# Substitutions in a minibinder against a 2EXR domain-containing protein

The target was a 2EXR domain-containing protein from Nectriaceae.

Target sequence: MSFPQFERLPPEIRSLIWTSTLPQDGPALYLFSWRWYVQFVDPDGEMDEFDGVDRRVYIEVPLPEALFVCREARQAAQAWMAANNVTMRFREETQGHILVREWDRERDPLYVSRDKWEEFTNLEQDWDDGVEALGESILHLAVPAFTAYYSIDTIASILDWMPNLQTLYIVWAGLPAICRSEAGRPPAGPEGVLYEAIVQPRWETEPEDGDVTSMCVVDPEDGRLSWEEIDLADYIDEIQQQWSISEVPDGFVTAEGTVNLKMVHVRAKQVGVGSRKAVIVEEEES

Starting binder sequence: MFEELVDFMNDKFGDIDSQDMAYAIQLLFEGDVDIRDAIDYIYDNEEEFTTAEDLIELLEEFIESR

The two are predicted to dock like this:
């Protein structure tokens, strides 16, 4: 559409065009850390170690280009932000404004990286008083394929405190990373990754394309490594076979005595402002 | 390179955890990164690994052996 012809369109049509340019804000991974669970284990803000911590958890939303085109486009973008509870924040690490929304348990999976797996699986033991509400809030869980493969028995055991879990995402690529942050020290890690910050870089999933992938596996008997071709359908079947029905909570057992949990193979991709590639380009230009 | 790295790791004696070695290979595969970048990741994220120092030394030895 040429720019001069655009101005002759009715206002209603121009608004629809601007609206069509706005980002689709779908599900995004939230990377598990203490910031996610503190709202459940210290809801009254009484623990010194969490003093002054913002209890809200955010997902970065890509900046729509419409904000920067013209007044009409900006108004369409601002209306969209208001309708979707999207707000603007200044991010000191990148010296720029980003858009955020709150984490939505119905939409956004909780991703537990390999380095956080032990912390996550011990939440019931470590935080007995808050864990029921915490576990009930997890509807979508995402783990690296490595974690799913080597910790399948642990996954079965933690279903006990996640009664509302609907989906287990098995992540094969684009491994999201979180580095521990200490007070007064910036997060460490790949450029542009803001670990344990109020706003993490945005991570999305897409279906794993092929029927097969590859994985380095360890022989449990002798510790030798092999490079294995993994049939993705068989992998889910193997997980189902390894679970003992007697160890799975009743809520996950069908009338036929099988395990009723949706398992999906995906890959992760960092998107929008704060993507590793976008941040690297900005740093080189600044 | 992944099959060569697997063979290299299987031939080495040491107290390196086998899951650490498998994870390092998986990082290279899924991250599509250079071995030196993987070494930097392991160094920056030692808590993800049981035997990070020994693993870094092994990967450096692999680079030198090529």
């Amino acid at each position: 559409m040429s720019f001069p012809q655009f101005e002759r369109l009715p206002p209603e049509i121009r608004s629809l065009i601007w609206t069509s340019t706005l980002p689709q804000d779908g599900p995004a991974l939230y990377l598990f850390s203490w910031r996610w669970y503190v709202q459940f284990v210290d809801p009254d803000g009484e623990m010194d170690e969490f003093d002054g911590v913002d209890r809200r958890v955010y997902i970065e939303v890509p900046l729509p280009e419409a904000l920067f085109v013209c007044r009409e486009a900006r108004q369409a973008a601002q209306a969209w932000m208001a309708a979707n509870n999207v707000t603007m924040r200044f991010r000191e690490e990148t010296q720029g404004h980003i858009l955020v929304r709150e984490w939505d348990r119905e939409r956004d999976p909780l991703y537990v990286s390999r380095d956080k797996w032990e912390e996550f699986t011990n939440l019931e033991q470590d935080w007995d008083d808050g864990v029921e509400a915490l576990g009930e809030s997890i509807l979508h869980l995402a783990v690296p394929a490595f974690t799913a493969y080597y910790s399948i028995d642990t996954i079965a055991s933690i279903l006990d405190w996640m009664p509302n879990l609907q989906t287990l995402y098995i992540v094969w690529a684009g491994l999201p990373a979180i580095c521990r942050s200490e007070a007064g020290r910036p997060p460490a890690g790949p450029e542009g990754v803001l670990y344990e910050a109020i706003v993490q870089p945005r991570w999305e999933t897409e279906p794993e394309d092929g029927d097969v992938t590859s994985m380095c596996v360890v022989d449990p008997e002798d510790g030798r490594l092999s490079w294995e071709e993994i049939d993705l359908a068989d992998y889910i079947d193997e997980i189902q076979q390894q679970w003992s029905i007697s160890e799975v909570p009743d809520g996950f057992v069908t009338a036929e005595g099988t395990v009723n949990l949706k398992m999906v193979h995906v890959r992760a991709k960092q998107v929008g402002v704060g993507s590793r590639k976008a941040v690297i380009v900005e740093e080189e230009e600044s | 390179m992944f099959e060569e790295l697997v063979d290299f790791m299987n031939d080495k004696f040491g107290d390196i955890d086998s899951q650490d070695m498998a994870y390092a290979i998986q990082l290279l595969f899924e991250g599509d990164v250079d071995i030196r970048d993987a070494i930097d990741y392991i160094y920056d994220n030692e808590e993800e690994f049981t035997t990070a120092e020994d693993l870094i030394e092994l990967l450096e030895e692999f680079i030198e052996s090529r």

All structures were generated by a model, and their effects on binding were computed rather than measured.

1. In the A22I variant, the binder's predicted hold on the target was far weaker than that of the starting design, the first incumbent. A22, in the binder's second helix, had rested against target F146 and C216. With isoleucine there, the complex could not be modelled reliably, so no new contacts could be read. Hydrophobic neighbours suit isoleucine chemically, which suggests that the problem was space: a branched side chain may not fit where a methyl group did.

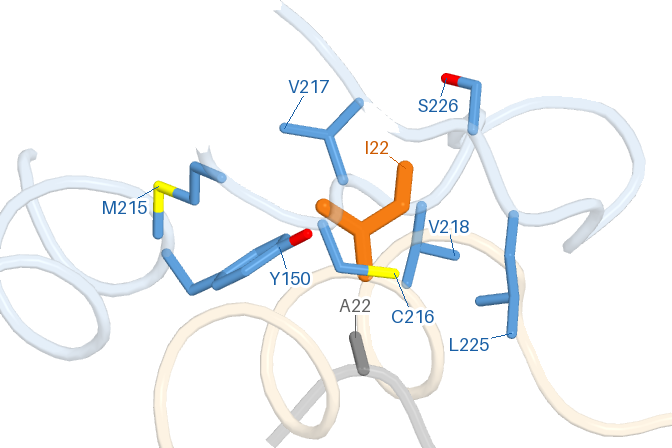
A22I is overlaid on the incumbent's pose near target Y150, C216, V218 and L225, with the old side chain gray, the new one orange and target residues blue. Throughout, dashed lines are the polar contacts of just the one model drawn; some don't hold up in repeat predictions, and the text doesn't count them.

2. D20R+E47M on the binder sent predicted binding far below the incumbent's. D20, also in the second helix, had formed a salt bridge with target R114, whereas E47, in the third, had no lasting contact with the target. The candidate gave no trustworthy binding arrangement. Placing one arginine opposite another would turn attraction into repulsion, making D20R the likelier cause, although neither substitution was tested alone.

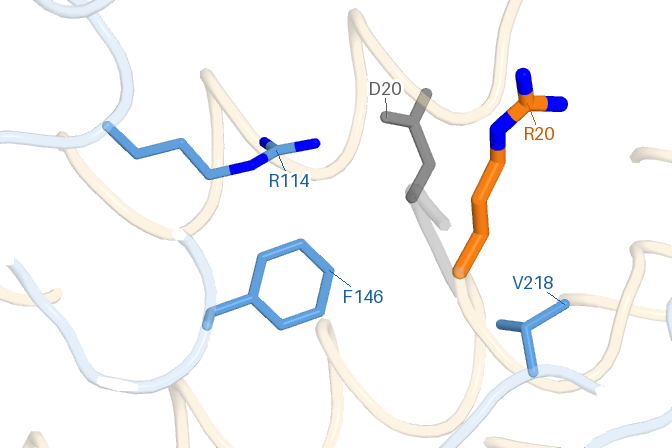
D20R is overlaid on the incumbent's pose beside target R114, F146 and V218.

3. Against the incumbent, D20W+Q26W was predicted to be much weaker. Besides the salt bridge at D20, this candidate altered Q26, a second-helix residue that had lain against target M215 and hydrogen-bonded to the backbone of target C216. The model could not place the new binder with any certainty. Tryptophan is uncharged and much bulkier than either original residue, so lost polar pairing or crowding at either site could have been responsible.

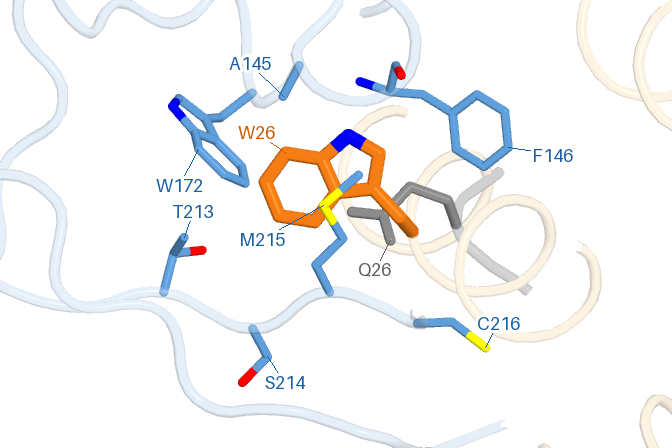
Q26W is overlaid on the incumbent's pose among target F146, W172, S214, M215 and C216.

4. The binder with Q26L underperformed the incumbent by a wide margin in the prediction, and its position on the target was unresolved. This time position 26 changed alone. Leucine is close to glutamine in size, but its side chain cannot form hydrogen bonds. The likely lesson was that the exposed strand backbone at target C216 needed a polar partner, for which hydrophobic contact with target M215 was no replacement.

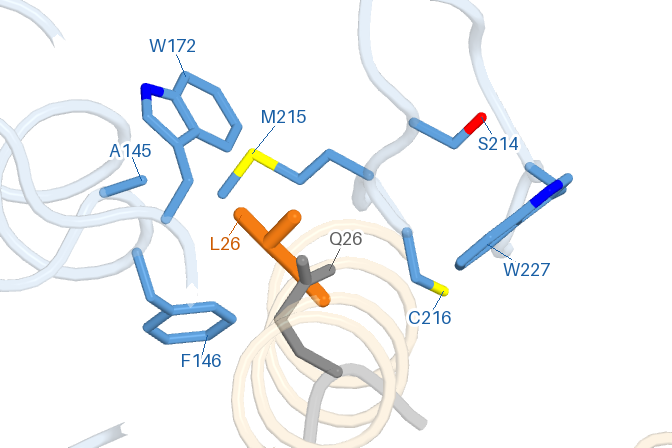
Q26L is overlaid on the incumbent's pose near target S214, M215, C216 and W227.

5. With N10Y+Q19F, the modelled hold on the target was far weaker than the incumbent's. N10, in the binder's first helix, had touched target R224 and L225 and hydrogen-bonded to the L225 backbone. Q19, in the second, had leaned on target Y150. No dependable complex emerged. Tyrosine is probably too long to reproduce asparagine's close backbone bond, but the phenylalanine may also have fitted poorly, and the two effects could not be separated.

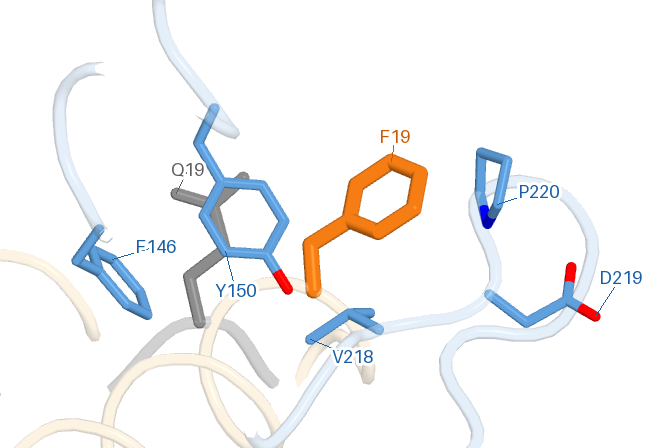
Q19F is overlaid on the incumbent's pose near target F146, Y150 and V218.

6. E47Y on the binder lowered predicted binding relative to the incumbent. Neither glutamate nor tyrosine at this third-helix position made persistent contact with the target, yet the binder settled differently. Its E60 gained a salt bridge with target R180, while its M9, F29 and E30 lost touch with target L225, S214 and W172, respectively. The loss therefore seemed indirect, and the contacts did not reveal why the binder moved.

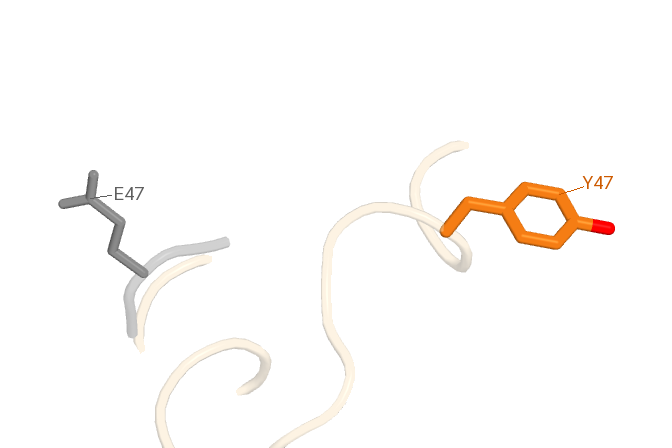
E47Y is shown with the earlier binder overlaid on the new pose, with no target residue close enough to be drawn.

7. Compared with the incumbent, A22Y+Q26Y was far weaker in the prediction. No credible arrangement replaced the contacts of A22 with target F146 and C216, or the bond from Q26 to the target backbone. Both positions had already rejected single substitutions. Two large rings a helical turn apart probably kept the second helix from lying close to the target strand.

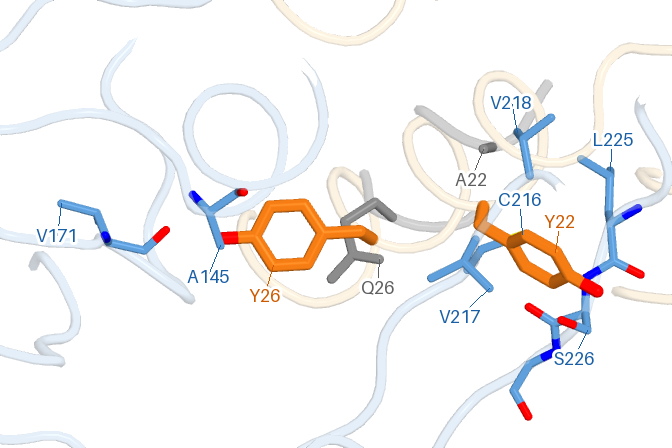
A22Y+Q26Y is overlaid on the incumbent's pose near target A145, C216, V218, L225 and W227.

8. The binder with N10D+F29Y was predicted to underperform the incumbent. D10 kept the hydrogen bond to the target L225 backbone and formed a salt bridge with target R224. Y29, in the second helix, lay against target S214 and W227 as phenylalanine had. Elsewhere, binder V6 reached target W227 and binder M9 lost target L225. These contacts did not clearly explain the decline. Burying a charge or a hydroxyl can cost more than it returns, and a new salt bridge did not ensure a better candidate.

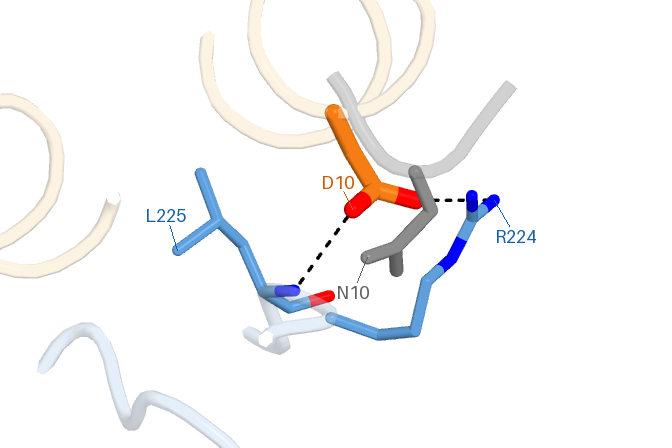
N10D is shown beside target R224 and L225.

9. In the S18A+F49H variant, the computed hold on the target was much weaker than the incumbent's, and the binder's placement was uncertain. S18, in the second helix, had touched target V218 and G223 and hydrogen-bonded to the G223 backbone. F49, in a binder loop, had only grazed target R114. Alanine lacks serine's hydroxyl, while histidine might have disturbed the binder's own packing, but the damage could not be assigned to either.

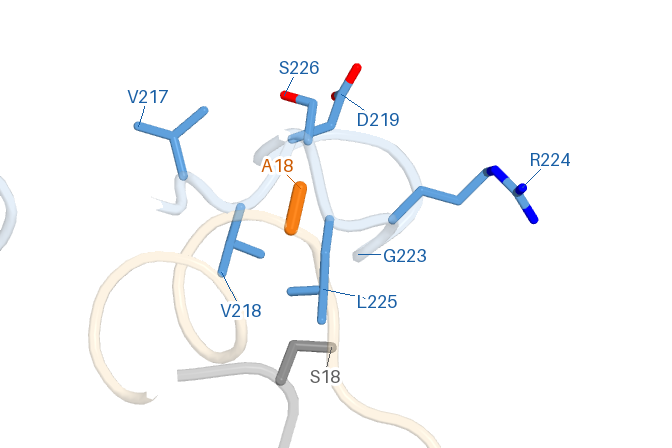
S18A is overlaid on the incumbent's pose near target V218, G223, R224 and L225.

10. E30Y on the binder raised predicted binding above the incumbent's. E30, in the second helix, had lain against target W172, A173 and L175. Tyrosine kept the first two and met target G174 in place of L175. An aromatic ring plausibly suited this largely nonpolar loop better than a carboxylate did. The binder also shifted: its V6 reached target W227 and its D11 formed a salt bridge with target R224, while its M9 lost target L225 and its E48 lost target R114 and D115. That last separation may have eased repulsion between two acids. E30Y was carried forward in the new incumbent.

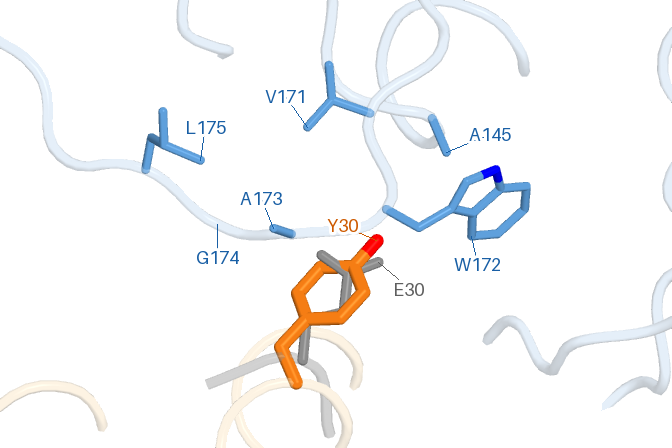
E30Y is shown against target W172, A173, G174 and L175.

11. Set against the new incumbent, S18P+Q19A was predicted to be about equivalent and was not kept. Proline gave up the hydrogen bond to the target G223 backbone but sat against both V218 and G223 of the target. A19 lost target Y150 and only brushed target R114, F146 and V218. Proline is often tolerated near the beginning of a helix, and its ring may have made up for the missing bond. That bond thus appeared dispensable here, so its loss alone was a doubtful explanation for candidate 9.

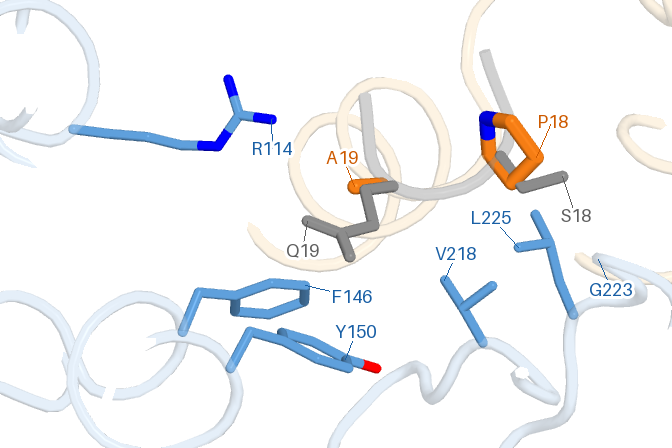
S18P+Q19A is shown with target R114, F146, Y150, V218 and G223.

12. The binder with V6A+Q19K fell short of the incumbent in predicted binding. V6, in the first helix, had covered target L225, S226 and W227, whereas alanine reached only L225. K19 retained target Y150 and added target F146. Binder E3 lost target W227, and binder E60 gained a salt bridge with target R180. Thinner coverage of the target strand was a plausible cause, though a penalty from lysine's charge could not be excluded.

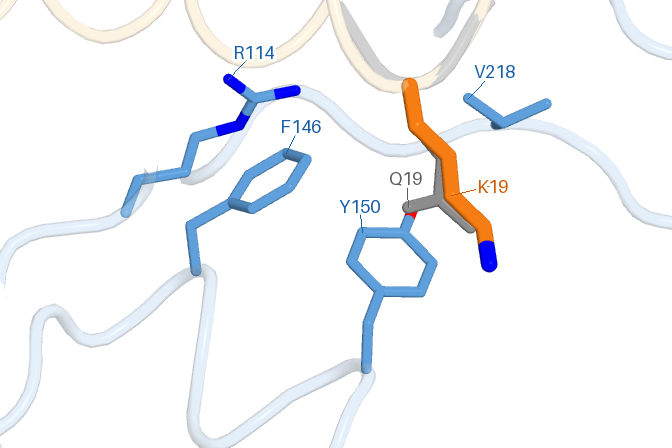
Q19K is shown near target R114, F146, Y150 and V218.

13. In the F2Y+M21T variant, the binder's predicted hold on the target was stronger than the incumbent's. Both positions kept their partners: Y2, in the first helix, lay against target W227, and T21, in the second, against target L225. Binder D15 gained contact with target G223 and binder Q26 with target F146, while binder V6 lost target W227 and the salt bridge from binder D11 to target R224 disappeared. The shorter threonine may have let the helix sit more snugly, but neither substitution could be credited alone. Both joined E30Y in the incumbent.

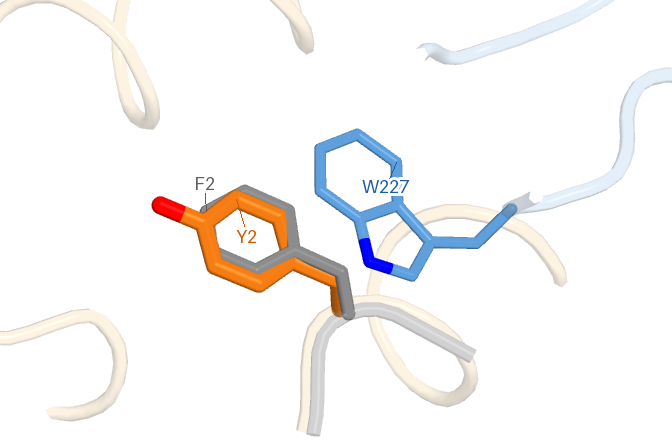
F2Y is shown beside target W227.

14. M9I+F29Y on the binder brought predicted binding far below the incumbent's. In the first helix, I9 made fuller contact with target L225 than methionine had, and Y29 kept target S214 and W227. The binder moved, however. Its V6 traded target S226 for W227, its N10 gained a backbone hydrogen bond with target R224, and its Q19 reached target F146, while its D15 and Q26 lost their recently acquired contacts. Both candidates containing F29Y had declined, hinting that the hydroxyl was unwelcome, although each carried a second substitution.

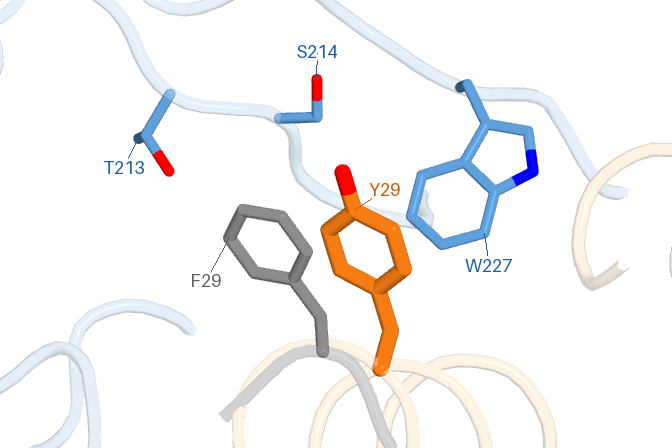
F29Y is shown near target T213, S214 and W227.

15. Relative to the incumbent, D15K was predicted to be weaker. D15, in the loop between the binder's first two helices, had rested on target G223. Lysine lost that contact and only skimmed target D222, forming no salt bridge despite the opposite charge. The short aspartate probably fitted this turn better than a long, flexible side chain.

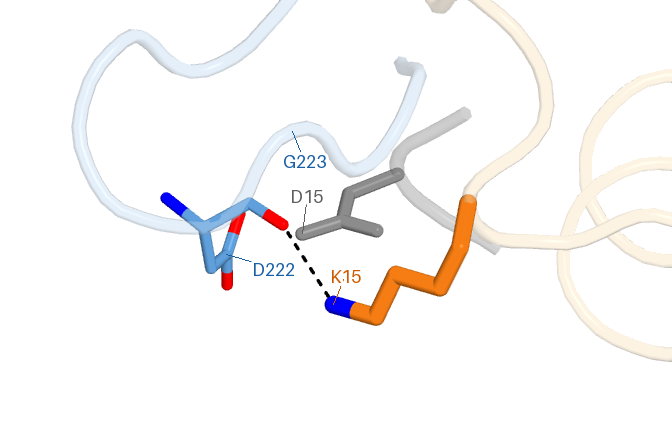
D15K is shown beside target D222 and G223.

16. The binder with V6T+Y30F was predicted to underperform the incumbent severely. T6 kept target L225 but exchanged target S226 for W227. F30 kept target W172 and A173 but no longer reached G174. The binder shifted, and its D15 lost target G223. Tyrosine's hydroxyl may have helped seat the ring on the target loop, or threonine may have been too polar beside target L225, and this candidate could not distinguish the two.

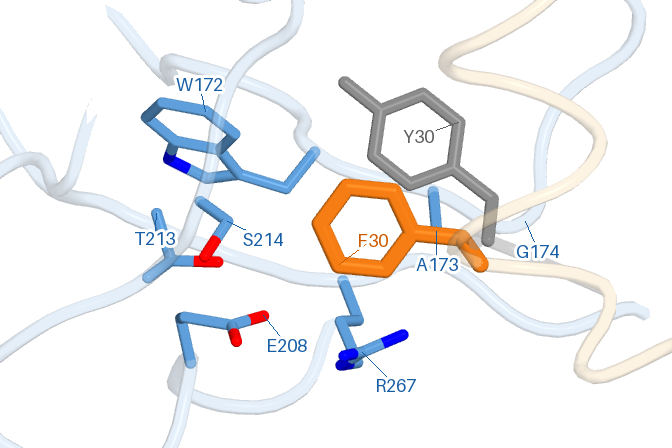
Y30F is shown near target W172, A173, G174 and S214.

The best design overall was candidate 13, carrying F2Y+M21T+E30Y. It was predicted to bind far better than the starting design, and its interface was modelled with confidence.

Final binder sequence: MYEELVDFMNDKFGDIDSQDTAYAIQLLFYGDVDIRDAIDYIYDNEEEFTTAEDLIELLEEFIESR

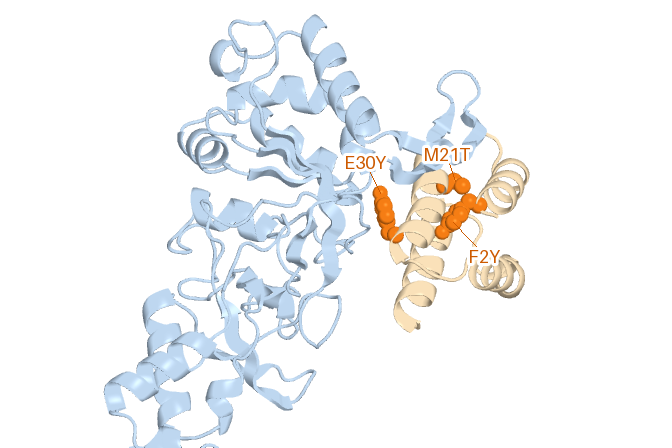
The final complex is shown with the target pale blue, the binder pale orange and the side chains that differ from the start as orange spheres.

The predictions favored a binder whose second helix lay close against target F146 and the strand around target C216. This called for a small side chain at binder position 22, glutamine at 26 to bond with the target backbone, and probably an acid at 20 facing target R114. Binder Y23, I25 and F29 supplied the surrounding nonpolar contact. Tyrosine at 30, against target W172 to G174, was the only gain traced to a single substitution.

Along target G223 to W227, the favored binder had V6, N10 and D15, with Y2 and T21 supported as a pair. Positions 18 and 19 tolerated proline and alanine together, and binder E60 and E64 added peripheral contacts with target R180 and R276. The predictions argued against bulk at 22, nonpolar or aromatic residues at 26, lysine at 15 and tyrosine at 47. More tentatively, they also disfavored removing the acid at 20, adding a hydroxyl at 29, and making position 6 smaller or more polar.